# Substitutions in a nanobody against a Bacillota terminase

The target is a terminase from Bacillota, possibly a single domain of it: MSKGNQYWNGSNGNIWVNDSEWDKVKSFEVKMVIEWEDVPNGMTTDRVLLGYGYEGSFSYRKSDKNYNKAIDLLFAEYVAGRVPDVTIIGKAFNRATGKTQRIKVTNITFDELALQSWEEKSVGEVEMPFKASEVEILQ

The starting nanobody, numbered sequentially along its chain: QVQLVESGGGLVQAGGSLRLSCAASGSIFIFISMGWYRQAPGKQRELVAAISNKGKIIYADSVKGRFTLSRDNAKNTVYLQMNSLKPEDTAVYYCNVRRGDSYWGQGTQVTVSS

Here is the predicted structure of the unmutated complex.
């Protein structure tokens, strides 16, 4: 098996939106997304790595008061045409290597932020899908 | 709801130049890959050039030295400068952008007359 595609499952991470810090996320996962290109090489075709990024999700409980504040901040920034800095830091199990690592996930962005406000009476966990630019191994 | 708007195609004499552009709307994401493919009548679609979010650029051998690919992430737009055009470059040119999912433009005709 190729273990080149990195995949992390984490818990109890911290999330930052610009200078604002949240207490915790309940869980998060992050996986590497790789784009390849097929390039002719004589009589064969080489599969060349072109670029990569990351995608994932995190979850929180509706009872976490700091999430409402952070969601309101994200919504206001997107309406104003700005993309705030969003970062998650936490311990995560790397499925590709079998190691537990402390990781930092940076340049997190969201496509579907506004849909979650329509379910405000739901109880339990809310899942936030995202895309990210980099994952840094801290320890 | 990613939508691609291609422009810049047309008819040009051999040796001439054209500049294609493709703007992606409906996403704030930076795509991992942006580029151009082409398809001439009776032939399979082939890569012309692709540029990554990390700055790597791949050109087909047939266009190296004549075509230059660039991207503007702030405008979510990819550009193909095509110089020293040959009749063999005649094709429909398709914009392609990718980040897990793949999106294609409607195509723009480039015709190079002798």
């Amino acid at each position: 098996m190729s273990k080149g595609n990195q995949y992390w499952n984490g818990s109890n991470g911290n999330i930052w939106v610009n200078d604002s810090e949240w207490d915790k996320v309940k869980s998060f996962e992050v996986k590497m997304v790789i784009e390849w290109e097929d390039v002719p090489n004589g009589m064969t075709t080489d599969r060349v790595l072109l670029g990569y990024g990351y995608e994932g999700s995190f979850s929180y409980r509706k009872s976490d008061k700091n999430y409402n504040k952070a969601i309101d901040l994200l919504f206001a920034e997107y309406v104003a045409g700005r993309v705030p800095d969003v970062t998650i830091i936490g311990k995560a199990f790397n499925r590709a290597t079998g190691k537990t690592q402390r990781i930092k996930v940076t340049n997190i962005t969201f496509d579907e932020l506004a849909l979650q406000s329509w379910e405000e009476k739901s109880v339990g966990e809310v899942e936030m899908p995202f895309k990210a630019s980099e994952v840094e191994i801290l320890q | 709801q990613v939508q691609l708007v291609e422009s810049g195609g047309g008819l040009v004499q051999a040796g001439g130049s054209l500049r294609l552009s493709c703007a992606a709307s409906g996403s704030i994401f930076i795509f991992i890959s942006m580029g151009w493919y082409r398809q001439a009548p009776g032939k399979q679609r082939e890569l012309v050039a692709a540029i990554s979010n990390k700055g790597k650029i791949i050109y087909a051998d047939s266009v190296k030295g004549r075509f230059t690919l660039s991207r503007d992430n702030a405008k979510n737009t990819v550009y193909l400068q095509m110089n020293s055009l040959k009749p063999e470059d005649t094709a429909v040119y398709y914009c392609n952008v990718r980040r897990g999912d793949s999106y294609w433009g409607q195509g723009t005709q480039v015709t190079v007359s002798s």

All structures and outcomes here are predictions from a model, and none has been checked by experiment.

## The CDR1 and CDR2 loops

Round 1. In the binder's CDR2, S52 lies against target L50 and hydrogen-bonds to its backbone. What does S52T, which adds one methyl group, do?

Prediction: The modelled interface deteriorates sharply, and the starting design remains the parent. The variant has no reliable pose, so its contacts cannot be read. Threonine keeps the hydroxyl, but its branch may not fit so close to the target backbone.

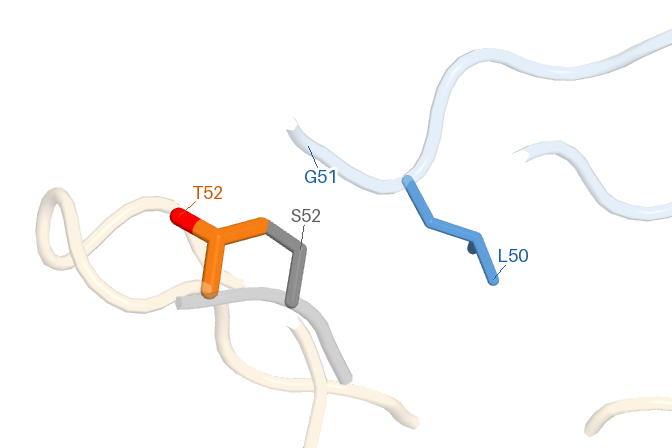
S52T beside target L50 and G51, with the old side chain in gray, the new one in orange and target residues in blue. These views use one predicted model apiece and draw its polar contacts as dashes; some don't hold up in repeat predictions, and the text doesn't count them.

Round 2. Binder S33, in CDR1, only grazes target E35 and L50. How does S33V compare?

Prediction: The variant is more likely to bind, by the model, and becomes the parent. Valine packs against both residues, and the binder's framework Y37 gains packing against target E37. A small nonpolar branch probably fills space that serine leaves open.

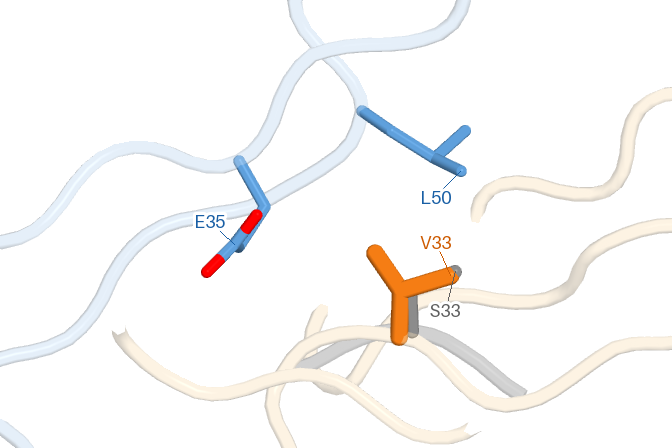
S33V with target E35 and L50.

Round 3. F29, in the binder's CDR1, rests against target D111 and K131. What happens when F29L replaces its ring with an aliphatic chain?

Prediction: The computed effect is neutral, and the parent stays. Leucine keeps the contact with K131 and loses the one with D111, suggesting that the ring contributes little.

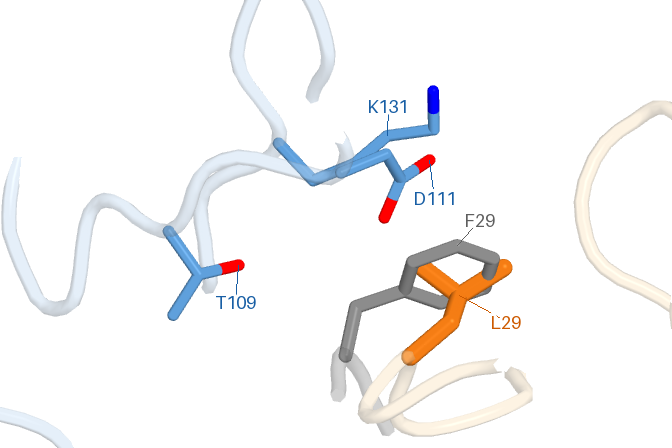
F29L near target T109, D111 and K131.

Round 4. Binder I28, in CDR1, contacts target Y78, while binder I58, in CDR2, contacts target V39, V48 and L50. What comes of making I28L and I58L together?

Prediction: The pair is expected to enhance affinity, and both substitutions enter the parent. Binder L28 still meets Y78, and binder L58 keeps V48 and L50 while trading V39 for target E37. Moving a side chain's branch outward may improve its fit, but neither substitution can be credited alone.

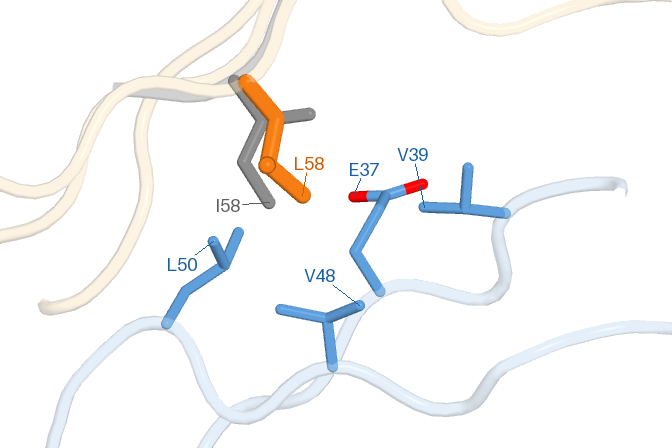
I58L among target E37, V39, V48 and L50.

Round 5. Binder L28 now sits against target Y78, and binder L58 against target E37, V48 and L50. How does the design respond to L28N with L58V?

Prediction: The variant is level with the parent by the score and is not kept. Asparagine only brushes target Y78 and the stretch from T109 to E112. Valine contacts target E37, V39 and L50, so a shorter aliphatic group still reaches the nonpolar patch.

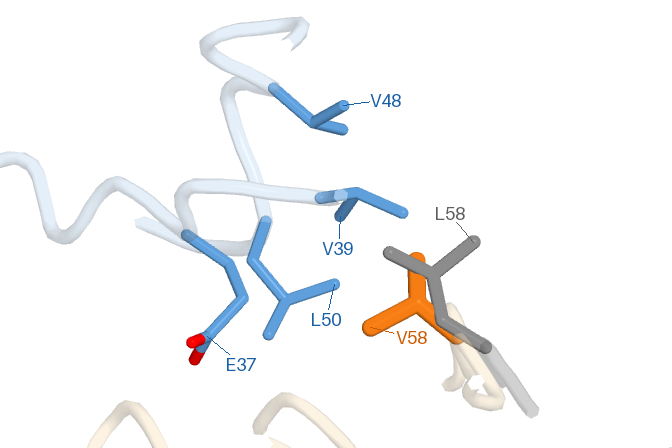
L58V among target E37, V39, V48 and L50.

Round 6. What does L28N do alone, putting an amide in place of the binder leucine that touches target Y78?

Prediction: Expected affinity is essentially unchanged, and leucine stays. Asparagine hydrogen-bonds to the backbone of target F110, which may offset the lost packing. Read with the previous round, this suggests that valine at binder position 58 is also close to neutral.

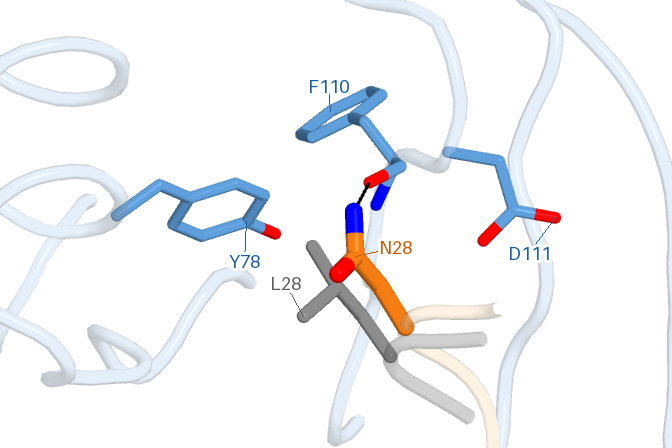
L28N near target Y78, F110 and D111.

## CDR3 and the neighboring loops

Round 7. R99, in the binder's CDR3, hydrogen-bonds to the backbone of target Y54 and A132 and lies along target K131. How does R99F, exchanging a charge for a ring, fare?

Prediction: The modelled interface improves, and F99 is carried forward. The ring packs against target V33, G53, Y54 and K131, and the binder's backbone at this position hydrogen-bonds to K131. Covering this largely nonpolar surface appears to be worth more than arginine's hydrogen bonds. Removing a positive charge beside a lysine may also help.

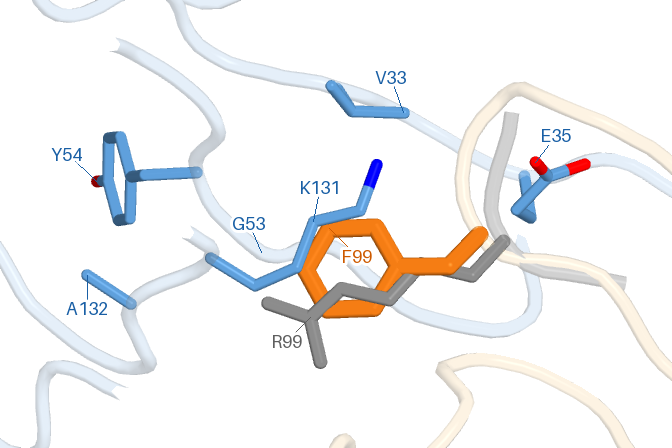
R99F with target V33, E35, G53, Y54, K131 and A132.

Round 8. In the current parent, binder F29 packs only against target K131. Does the hydroxyl added by F29Y make a difference?

Prediction: The variant is about as likely to bind, by the model, and phenylalanine stays. Tyrosine makes the same contact with K131, and its hydroxyl finds no steady partner on the target.

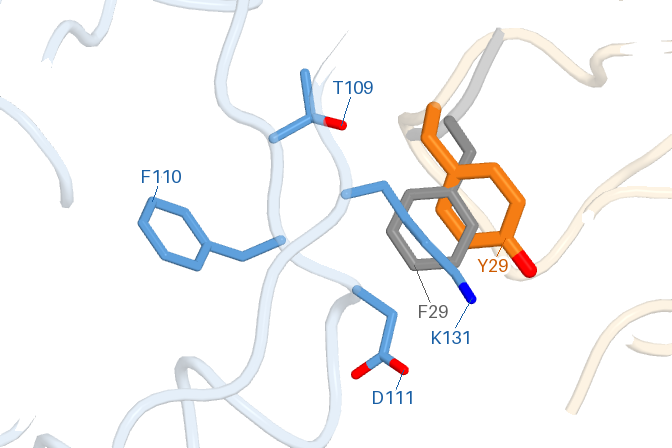
F29Y near target T109, F110, D111 and K131.

Round 9. Binder L58 lies across target E37, V48 and L50. What follows from enlarging it with L58F?

Prediction: The substitution is computed to be unfavorable, so leucine is retained. Phenylalanine contacts only target V39, and nearby binder K56 loses its packing against target L50. The rigid ring seems unable to settle where isoleucine, leucine and valine all reach L50.

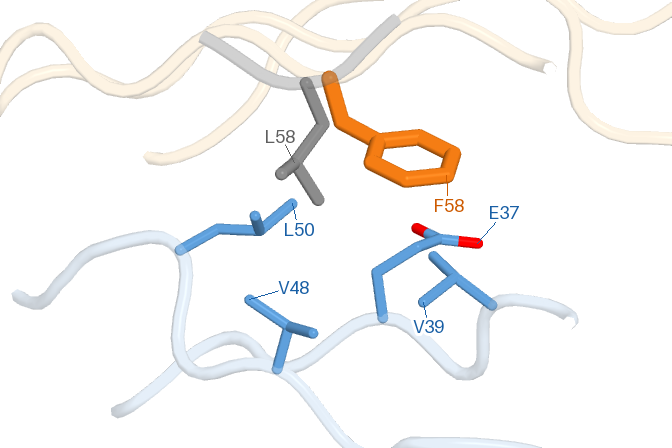
L58F with target E37, V39, V48 and L50.

Round 10. Binder S52 packs and hydrogen-bonds at target L50, while binder F99 covers target V33, G53, Y54 and K131. What if both grow, through S52Q and F99W?

Prediction: The variant is far inferior by the score, and the parent stands. Glutamine hydrogen-bonds to the backbone of target L49 and L50 and packs against L50 and G51. Tryptophan leaves target V33 and Y54, contacting G53, E55, K131 and A132.

Binder K54 gains a hydrogen bond to the backbone of target S133, but binder L47 and L58 lose their packing on target E37, and binder K56 loses its packing on L50. The extra bulk may shift the whole binder. Crowding at position 52 would agree with round 1, though either substitution could be responsible.

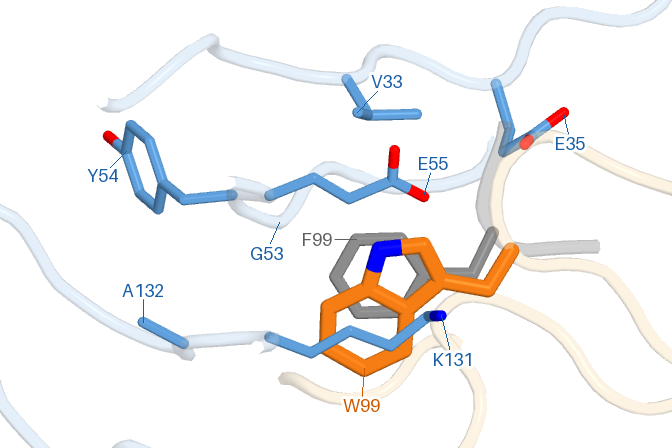
F99W with target V33, E35, G53, Y54, E55, K131 and A132.

Round 11. The binder's V33 packs against target E35 and L50. What is the effect of placing a carboxylate there with V33E?

Prediction: The substitution is expected to reduce affinity greatly, and valine stays. The model finds no dependable placement for the binder. A likely cause is that glutamate brings negative charge close to target E35 and E37, and polarity against L50.

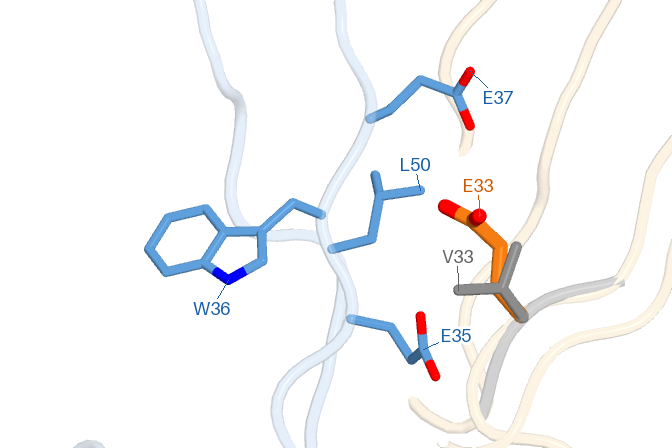
V33E laid onto the parent's pose, with target E35, W36, E37 and L50.

Round 12. Binder F29 leans on target K131. How does a small polar residue, introduced by F29T, compare?

Prediction: The modelled interface holds steady, and the parent is unchanged. Threonine gives up the K131 packing and hydrogen-bonds to target D111, as does binder S27. The polar contacts appear to be an even exchange for the ring.

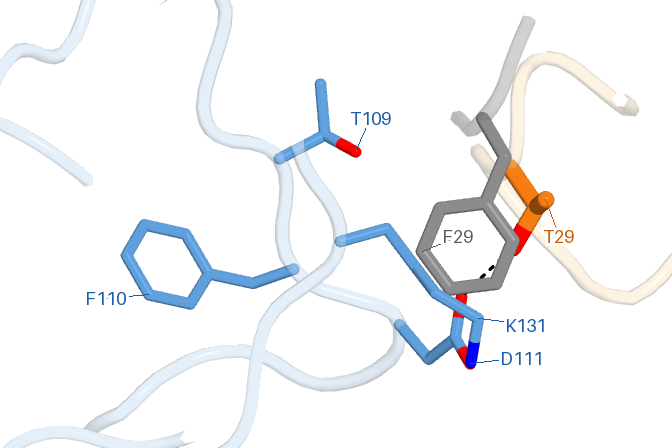
F29T near target T109, F110, D111 and K131.

Round 13. Binder G26, in CDR1, skims target D111 and E112, and binder N53, in CDR2, hydrogen-bonds to the backbone of target Y52. What do G26V and N53Y do together?

Prediction: This variant is less likely to bind, by the model, and is set aside. Valine makes no lasting target contact. Tyrosine keeps the bond to Y52 and adds one to the backbone of target S133, but binder S52 and K54 lose their packing on target L50 and Y52, respectively. The ring may displace CDR2, or losing glycine may strain CDR1; the pair does not separate these explanations.

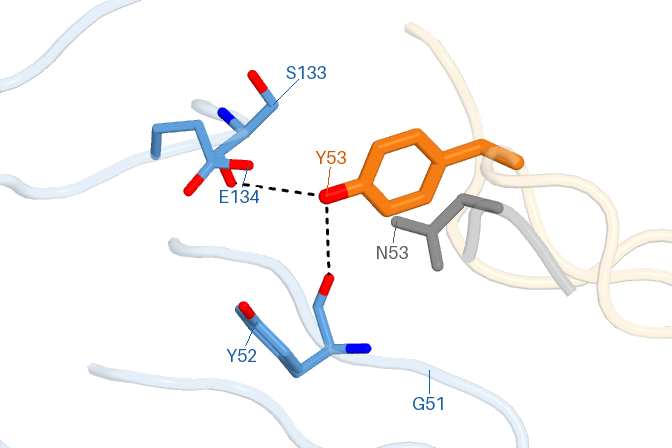
N53Y with target G51, Y52, S133 and E134.

Round 14. The ring of binder F99 spans target V33, G53, Y54 and K131. What happens when F99S shrinks this side chain?

Prediction: The change is computed to be unfavorable, and F99 remains. Serine preserves the backbone hydrogen bond and packing with K131, but no longer covers target V33, G53 or Y54. This supports the inference that the ring's broader packing matters.

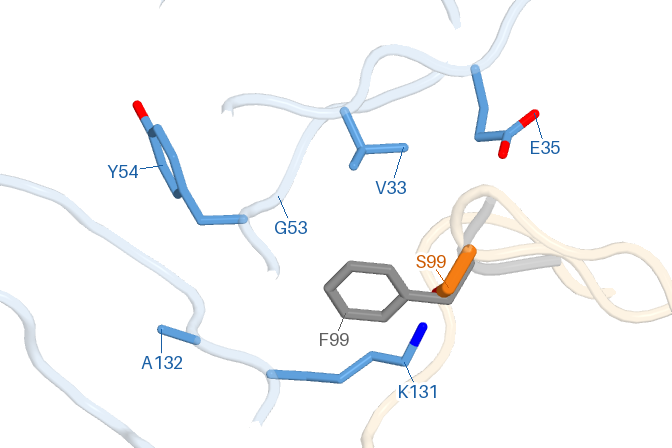
F99S with target V33, E35, G53, Y54, K131 and A132.

## Around the target's D111, K131 and L50

Round 15. Binder F29 still contacts target K131, but the parent has changed since round 3. How does F29L behave in this background?

Prediction: Expected affinity again stays about the same, and the substitution is not adopted. Leucine packs against K131, and binder L28 picks up a contact with target V83 without evident benefit.

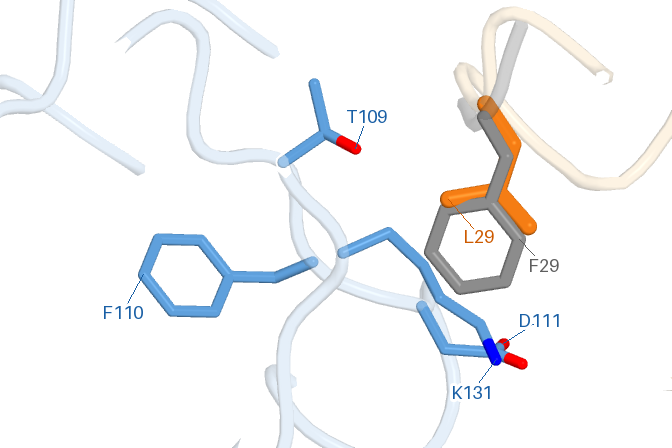
F29L near target T109, F110, D111 and K131.

Round 16. What if F29S leaves only a short hydroxyl-bearing side chain where the binder's ring meets target K131?

Prediction: The variant is comparable by the score, so the parent stays. Serine hydrogen-bonds to target T109 and D111 and still touches K131. Aromatic, aliphatic and small polar residues all fare alike here, which suggests an adaptable edge of the interface.

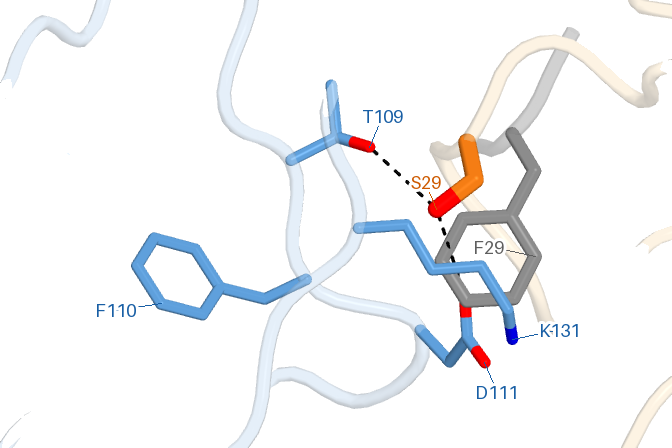
F29S near target T109, F110, D111 and K131.

Round 17. A50, in the binder's CDR2, makes only glancing contact with target E37 and L50. What does A50P bring?

Prediction: The substitution is computed to be neutral, and alanine is kept. Proline packs against both residues, but the contacts do not explain why this brings no gain.

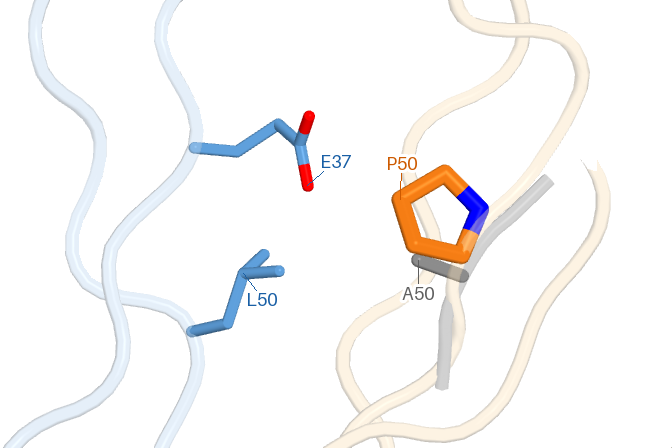
A50P with target E37 and L50.

Round 18. Binder L28 touches target Y78, and binder F99 covers target V33, G53, Y54 and K131. How do two charged replacements, L28R and F99D, fare together?

Prediction: The modelled interface deteriorates severely, and neither is kept. Arginine packs against target Y78 and V83. Aspartate contacts K131 and forms a salt bridge with it, but leaves the ring's other partners uncovered. Binder F29 gains contact with target A132, while binder L58 loses target V48. Loss of the ring plausibly contributes, as in round 14, although arginine's share is unknown.

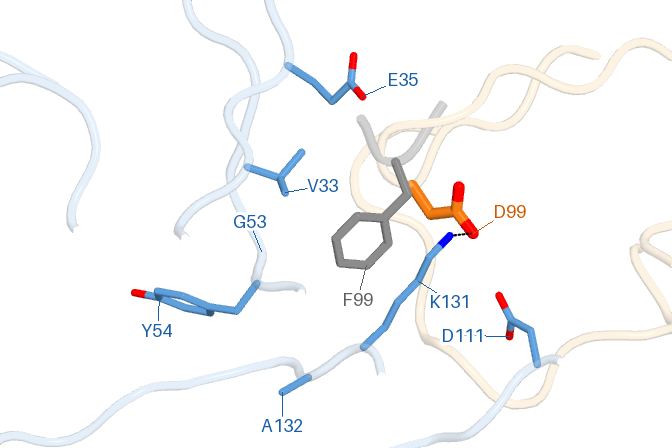
F99D with target V33, E35, G53, Y54, D111, K131 and A132.

## What this target wants from a binder

The best design carries I28L, S33V, I58L and R99F. It is far superior to the start by the score, and its predicted interface is moderately confident.

Its sequence is: QVQLVESGGGLVQAGGSLRLSCAASGSLFIFIVMGWYRQAPGKQRELVAAISNKGKILYADSVKGRFTLSRDNAKNTVYLQMNSLKPEDTAVYYCNVRFGDSYWGQGTQVTVSS

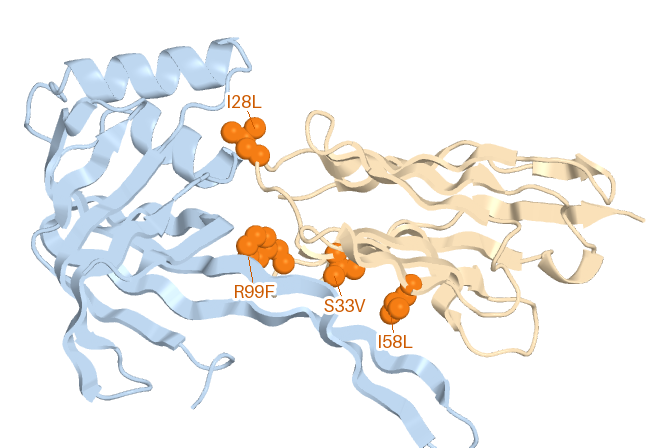
The whole complex, with the target in pale blue, the binder in pale orange and the side chains that differ from the start as orange spheres.

The predictions favor nonpolar side chains of fitting size against the target's strands. Binder position 33 suits valine against target E35 and L50, position 58 a modest aliphatic residue such as leucine beside L50, and position 99 phenylalanine across target V33, G53, Y54 and K131. Binder I32 also packs against this surface, though it is never varied.

Polar contacts accompany this packing. Binder S52, N53 and K56 hydrogen-bond to the target backbone, binder K54 pairs with target E134, and binder R98 pairs with target E35 and E37. Framework Y37 of the binder also bonds to target E37. Among these binder positions only 52 and 53 are probed, and the predictions favor keeping serine at 52 and, less certainly, asparagine at 53.

Binder position 29 accepts varied side chains, 28 tolerates asparagine and 50 tolerates proline. The predictions argue against added bulk at 52, an acid at 33, an aromatic ring at 58 and a small polar residue at 99. In these models, an extra hydrogen bond or salt bridge does not make up for lost packing at the center of the interface.